The target is an inclusion body family protein from Anoxybacillus, and the sequence shown may be one domain of it. Target: MSHSFEDIEKKIRTLEQELQAVNNLLSEMKKGGNVPSLQALAYFTYSFVLPINGRKKGTIVGNFIIRNIGSSSLENPVICLKIVPKECAVLTAKLGEHVAYDRRLNPLVMETWEYIDENAERTVEEKGEFWLKPAQIPHIEEGGQLAFSNFQIKLSFSDEPRTYKIYGFFYCKQLPQGIKSLNDIVIHG

The site combines three surfaces. A helix (F5 to N23, then L25 and L26) offers a greasy face of I12, L15, L19 and V22, bordered by charged K11, E16 and E18. Next to it lie a strand, L41 to L50, and a tail segment, K180 to H188. The binder is a 65-residue minibinder with one long helix, an acidic loop and three strands. Starting reference: RELTRTELLELFFEIFQRIADELVDDDDDDDASVRLQRELYFEGNALHFVLRFSNGRVFTYRVNI

Structure prediction before any mutation:
């Protein structure tokens, strides 16, 4: 079992080399001109906060961001956040209400989000899936973005070490089969 | 081998997450005063991946889309 500082640095250097190799492969695909165009990207940004002396609990504060990088509008956007395991986490976010403008944070006015239908709350309980749509945004214009902002997930860790994951998915008229977010939120507890 | 562009981007994210995990595990004293913030943003034609620790350490990675 390796715990030395030099072993960790070697692991980091190896992983960084792997990142560079992936980046090189992506560059070569782009130069070849045979890469299918992407219509949209979805991804999370997040931070993880432990309470003082509280290794058994934690809070994720995050955003789920969709960018339209294609040449057409993305209509009737819907997202799904799936939390695994569902019993260990509570998603809190302001749904059905406008988020007040906070001048100290100077964020863009947040979109109001709501469950897609009356069954969506049951789906949260049964599958850990949060199916949401923006209340006032019918489409994402070319070059634009849509964000489910400032959501919080409160985790309760078990006594056994475990991985906690949040998956993200985006759907719209032009992408009925959906796209998966490029990253997951992953916490080791 | 024969990964699609989307699969390569997912792999990039996965490796980035492993780097973040290694850096957090390397911290022998994981108290509340040292925190990790993960930032991702799209600017130009690139995704930027940033790890910011509250003690001032920053790690930045970038992939062109």
């Amino acid at each position: 079992m390796s715990h030395s500082f030099e072993d960790i640095e070697k692991k980091i250097r190896t992983l960084e080399q792997e990142l560079q190799a992936v980046n090189n492969l992506l560059s070569e695909m782009k130069k070849g001109g045979n890469v299918p165009s992407l219509q949209a990207l979805a991804y999370f940004t997040y931070s993880f906060v432990l309470p003082i002396n509280g290794r058994k609990k934690g809070t994720i504060v995050g955003n789920f961001i969709i960018r339209n990088i294609g040449s057409s509008s993305l209509e009737n956007p819907v997202i799904c956040l799936k939390i695994v395991p569902k019993e260990c986490a509570v998603l809190t976010a302001k749904l059905g209400e406008h988020v007040a403008y906070d001048r100290r944070l100077n964020p863009l006015v947040m979109e109001t989000w709501e469950y897609i239908d009356e069954n969506a709350e049951r789906t949260v309980e049964e599958k850990g899936e949060f199916w949401l749509k923006p209340a006032q945004i019918p489409h994402i214009e070319e070059g634009g973005q849509l964000a489910f902002s400032n959501f919080q997930i409160k985790l309760s860790f078990s006594d056994e070490p475990r991985t906690y994951k949040i998956y993200g998915f985006f759907y719209c008229k032009q992408l009925p089969q959906g796209i998966k977010s490029l990253n997951d939120i992953v916490i080791h507890g | 081998r024969e990964l699609t562009r989307t699969e390569l981007l997912e792999l990039f994210f996965e490796i980035f997450q492993r780097i973040a995990d290694e850096l957090v595990d390397d911290d022998d004293d994981d108290d509340a005063s040292v925190r990790l913030q993960r930032e991702l943003y799209f600017e130009g034609n690139a995704l930027h991946f940033v790890l910011r620790f509250s003690n001032g350490r920053v790690f930045t990675y970038r992939v062109n889309i």

In the starting model, the binder's helix lies along the target's helix, and its strands reach the target's strand. Every structure here is computed, and every verdict on binding rests on a model's estimate of the interface, not on a measurement.

The first design carries F12A, D26E, L40P and F42L. Judged against the reference, its predicted hold on the target is far looser, so the reference stays. In the reference, binder F12 sits mid-helix against target L19 and V22, D26 meets I8, L40 meets Y43, and F42 covers L41, R67 and I69. The model finds no reliable placement for the variant. Alanine probably leaves too little greasy surface at position 12, though the other swaps may share the blame.

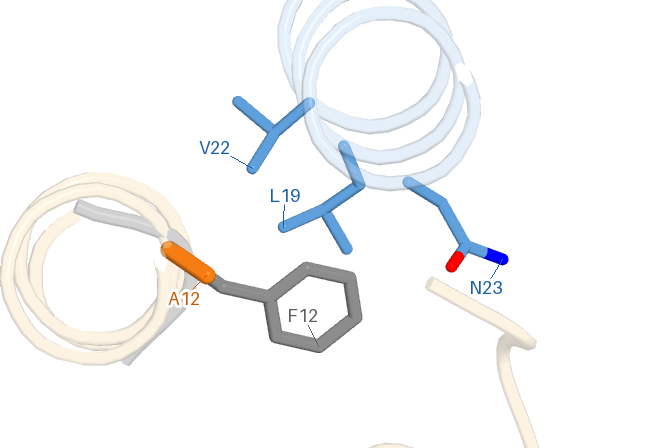
Close-up of F12A, with the old side chain gray, the new one orange and target residues L19, V22 and N23 blue. Dashes in these pictures mark polar contacts in a single prediction; the text counts only contacts that most of the models share.

The next design combines L9W, F12I, R18K and E22R. When these are modeled, the complex is predicted to be strongly destabilized, and the reference is kept. Binder F12 again starts on target L19 and V22, R18 on L15, and E22 on K11 and I12, while L9 only grazes L26, L38 and L182. No dependable pose emerges. One likely problem is E22R, which puts a positive charge near the target's positive K11.

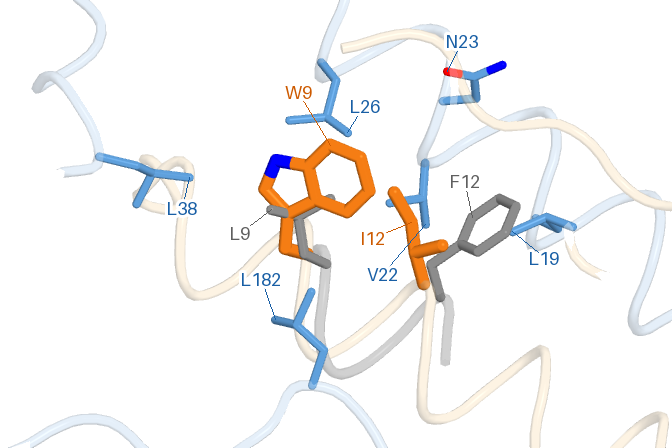
Close-up of F12I and L9W near target residues L19, V22, N23, L26, L38 and L182.

Another design takes R5G, L9I and I65V. Summary: a large predicted setback, with nothing carried forward. Binder R5, near the start of the helix, packs against target L26, V35 and L38, and its side chain hydrogen-bonds to the backbone of P36. I65, at the chain's end, packs on L41 and makes a backbone hydrogen bond to K30. The variant has no trustworthy pose. Glycine has no side chain to replace what R5 does, which may be part of the cause.

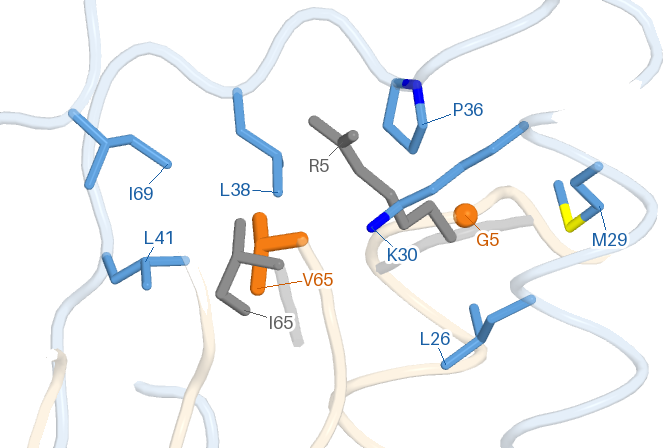
Close-up of R5G and I65V, with target residues L26, M29, K30, P36, L38, L41 and I69.

T4I, I15V and Y61F go in together. Judged against the reference, the predicted hold is far looser, and the reference stands. Binder I15 sits in the middle of the helix on target L15, E18 and L19. Y61, on the third strand, packs on E16 and L19 and hydrogen-bonds to E16; T4 is at most a glancing neighbor of M29. The model cannot place this variant confidently. Phenylalanine lacks the hydroxyl that lets Y61 bond to E16, a plausible contributor.

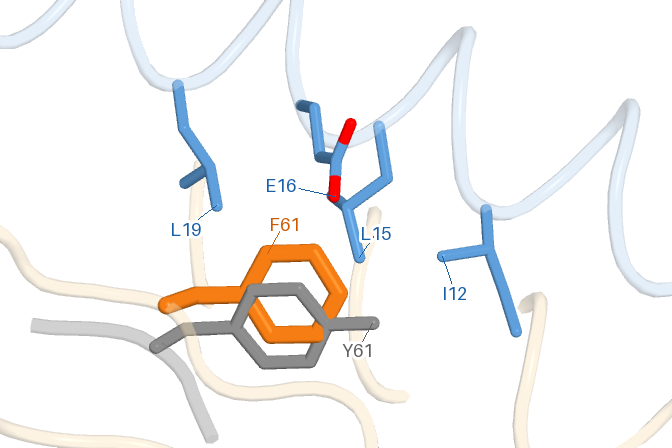
Close-up of Y61F beside target residues I12, L15, E16 and L19.

I15S, R38M and I65M form the next set. When they are modeled, the complex is predicted to be strongly destabilized, and the reference does not change. Binder I15 gives up its greasy side chain beside target L15 and L19. R38 has only a light touch on Y46 at this stage, and I65 holds L41 and the K30 backbone bond. Again no reliable pose appears. Serine is small and polar, which probably suits the leucines at position 15 poorly.

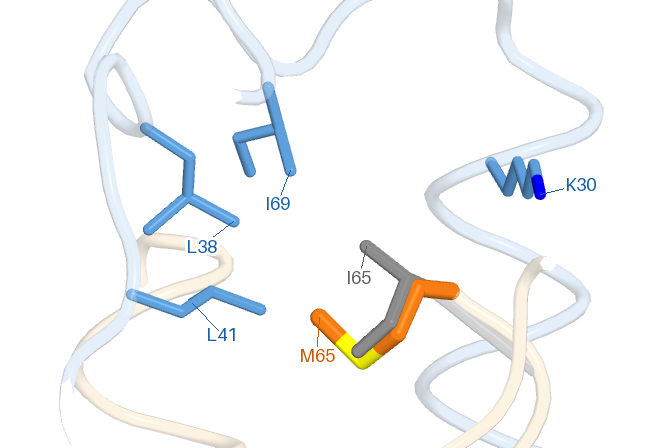
Close-up of I65M, with target residues K30, L38, L41 and I69.

Now L11W, D30Y and F42Q are swapped in. Summary: a predicted improvement, and all three become part of the reference. Binder W11 stays on target V22, as L11 did. Y30, in the loop, has no lasting target contact, just like D30. Q42 keeps I69 but gives up L41 and R67, while the unchanged R5 gains M29. The larger tryptophan may cover V22 better, but the contacts do not show which swap matters.

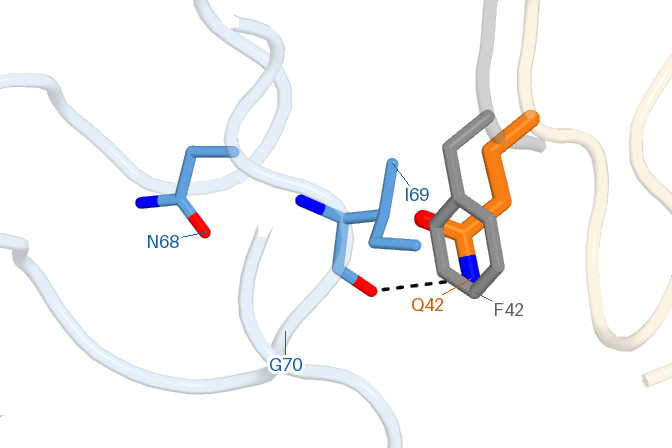
Close-up of F42Q, with the old binder laid onto the new pose and target residues N68, I69 and G70 drawn.

On that reference, L8V, E22M and L40V are combined. Judged against it, the predicted hold is firmer, and all three swaps are kept. Binder V8 trades target V22 for M29 while keeping L25 and L26. M22 stays on K11 and I12. V40 leaves Y43 for T45 and Y46, and its backbone now pairs with Y46 instead of bonding to R67. L36 also gains H188 and R38 gains V186, although R18 loses its salt bridge with E18. The new strand pairing may help, but no single swap can be credited.

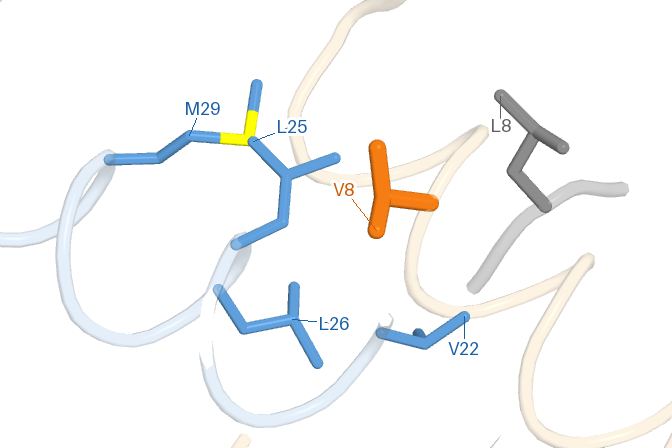
Close-up of L8V, with target residues V22, L25, L26 and M29.

E10R, M22E, R35E and Q37F follow. When they are modeled, the complex is predicted to be stabilized, and the reference takes on all four. Binder R10 now packs on target L182, and its side chain hydrogen-bonds to the backbone of K180. E22 returns, keeping K11 and I12 and adding a salt bridge to K11. F37 moves from F48 to V49, and E35 makes only slight contact with F48 and L50. Q17 gains V186 and R18 regains E18, while T6 loses its bond to Q39. Opposite charges at E22 and K11 are one likely benefit among several changes.

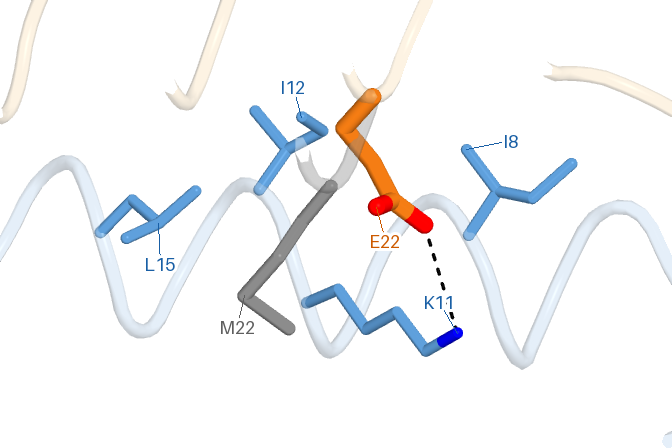
Close-up of M22E, with target residues I8, K11, I12 and L15.

D26E, Y61I and I65M are tried next. Summary: a large predicted setback, so the reference remains. Binder E26 still meets target I8, and M65 still meets Y43. I61 keeps L19 but loses both packing and hydrogen bond at E16. Elsewhere, L36 loses its backbone pairing with L50 and its packing on I52. Isoleucine cannot make tyrosine's hydrogen bond, which probably accounts for some of the loss.

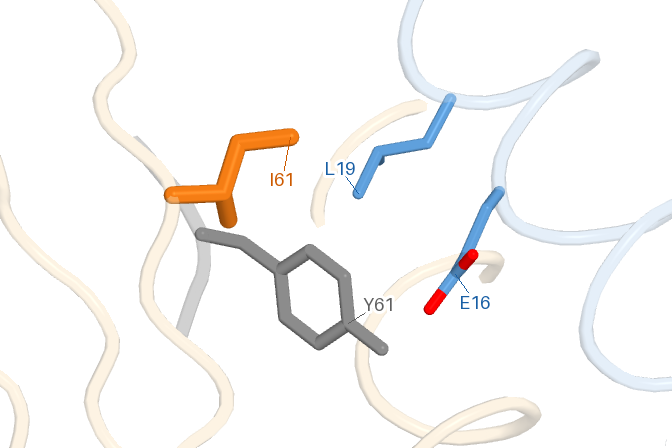
Close-up of Y61I, with target residues E16 and L19.

I15S, L23H and Y30L make up another design. Judged against the reference, its predicted hold is looser, and none of the swaps is adopted. Binder S15 makes a hydrogen bond to target E18 and stays on L19, but drops L15. H23 loses L23's packing on I12, and position 30 remains out of contact. Trading greasy side chains for polar ones on this face probably costs more than the new bond returns.

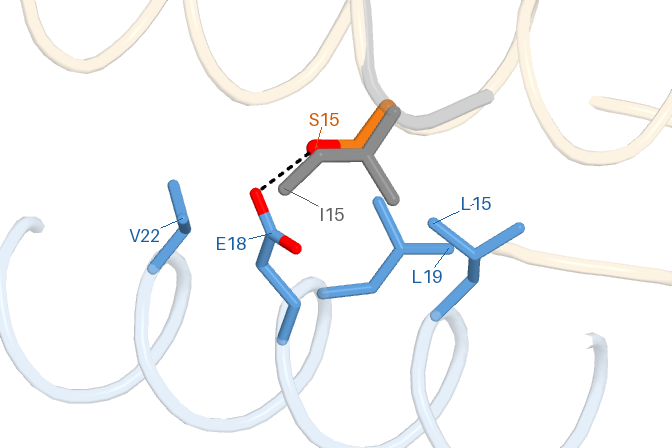
Close-up of I15S, with target residues L15, E18, L19 and V22.

R5A, L23M and D27S are combined. When they are modeled, the complex is predicted to be strongly destabilized, and the reference holds. Binder A5 exchanges target L26 for P36, M23 stays on I12, and position 27 touches nothing steadily in either form. Further away, L36 loses L50 and I52, and R57 loses its salt bridge with E9. Alanine's short side chain offers less surface than arginine's, but the distant losses may matter as much.

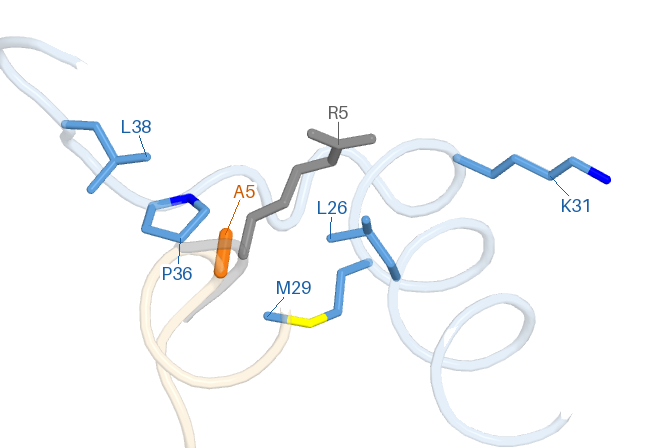
Close-up of R5A, with target residues L26, M29, K31, P36 and L38.

R5S, F12M and R38M come as a set. Summary: a large predicted setback, leaving the reference unchanged. Binder R5 starts on target L26, and F12 on L19, V22 and N23. R38 now does far more than at the outset: its side chain hydrogen-bonds to Y46 and to the backbone of V186, while its own backbone pairs with F48. The variant has no convincing pose. Methionine cannot replace arginine's side-chain hydrogen bonds, a likely part of the problem.

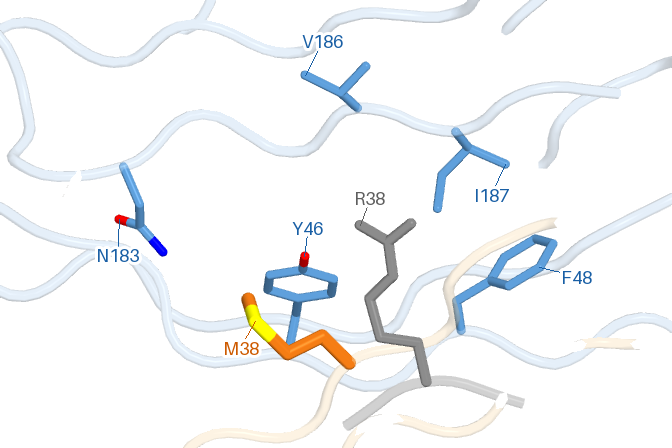
Close-up of R38M laid onto the reference's pose, with target residues Y46, F48, N183, V186 and I187.

Q17D, Q42A and Y61F are changed together. Judged against the reference, the predicted hold is far looser, and the reference stays. Binder D17 loses Q17's packing on target V186 and its side-chain bond to that residue's backbone. A42 barely reaches Y43, where Q42 both packs and hydrogen-bonds. F61 packs more widely, on I12, L15, E16 and L19, but loses the bond to E16. The whole pose shifts, and I15 leaves L15 and L19. The lost polar contacts probably contribute.

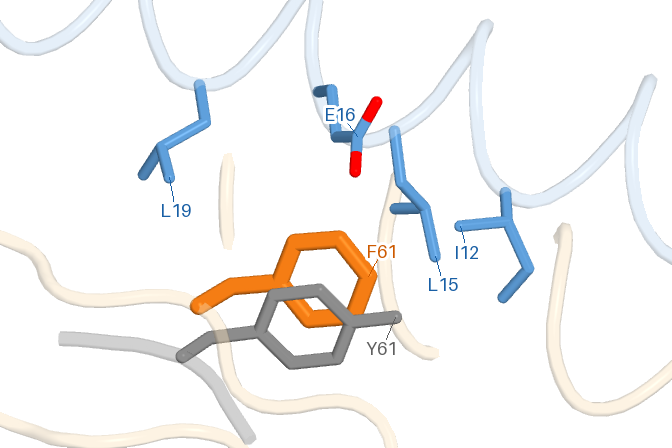
Close-up of Y61F in this design, with target residues I12, L15, E16 and L19.

F13T, I15Y and E39L are introduced at once. When they are modeled, the complex is predicted to be strongly destabilized, and nothing is taken forward. Binder F13 packs on target L182 and N183, I15 on L15, E18 and L19, and E39 has only a faint contact with Y46 and S47. The model gives no usable pose. Threonine is smaller and less greasy than phenylalanine, so it may cover L182 poorly.

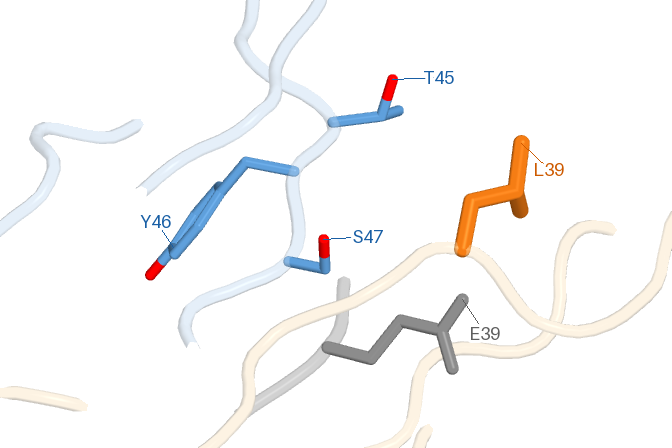
Close-up of E39L laid onto the reference's pose, with target residues T45, Y46 and S47.

D27S, V34M and F59R are paired with the same reference. Summary: a predicted setback, and the reference stands. Binder R59 forms salt bridges with target E9 and E16, and M34 packs on L50 and R55, where V34 made little contact. Against that, L36 loses I52 and R38 loses its bond to Y46. Those losses may offset the gains, but the contacts do not settle it.

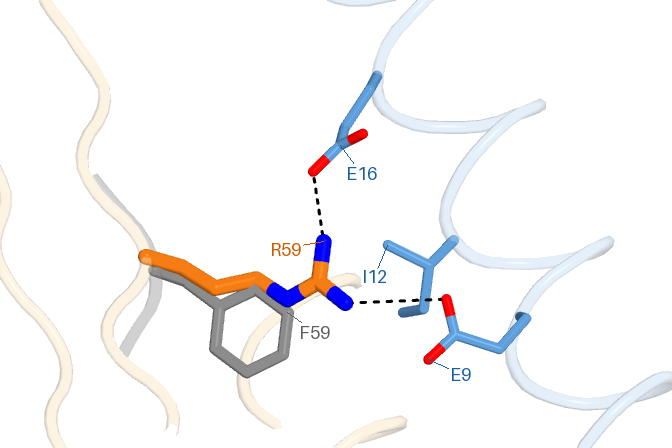
Close-up of F59R, with target residues E9, I12 and E16.

The overall best is therefore the reference set by E10R, M22E, R35E and Q37F, built on the two improvements before it. It is predicted to bind far better than the start. Best design: RELTRTEVLRWFFEIFQRIADELVDDDDDYDASVELFREVYQEGNALHFVLRFSNGRVFTYRVNI

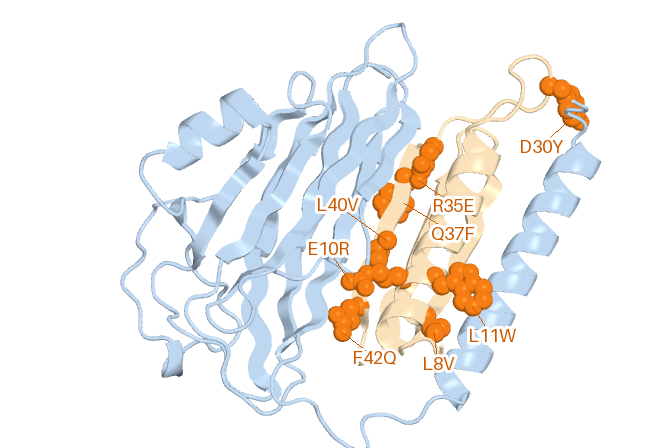
The whole complex, with the target pale blue, the binder pale orange and the side chains that differ from the start shown as orange spheres.

What this target wants, as far as the predictions go, is a greasy helix face with well-placed polar partners around it. The predictions favor phenylalanine at 12, over L19 and V22, and isoleucine at 15, over L15 and L19; every replacement tried at either position sits in a losing set. Phenylalanine at 13 suits L182, and tryptophan at 11 is compatible with V22. Around that core, they favor arginine at 5, a negative charge at 22 facing K11, and tyrosine at 61, which both packs and bonds to E16. Methionine at 22 also appears in an improved design, so the charge looks helpful rather than essential. On the strand side, arginine at 38 and glutamine at 17 and 42 supply polar contacts, and strand pairing with Y46, F48 and L50 seems worth protecting. The things to avoid are small or polar residues on the greasy face, arginine opposite K11, and the loss of tyrosine's hydroxyl at 61. Extra salt bridges are no guarantee, as F59R shows. Because swaps always came in groups, each of these lessons is a lean, not a proof.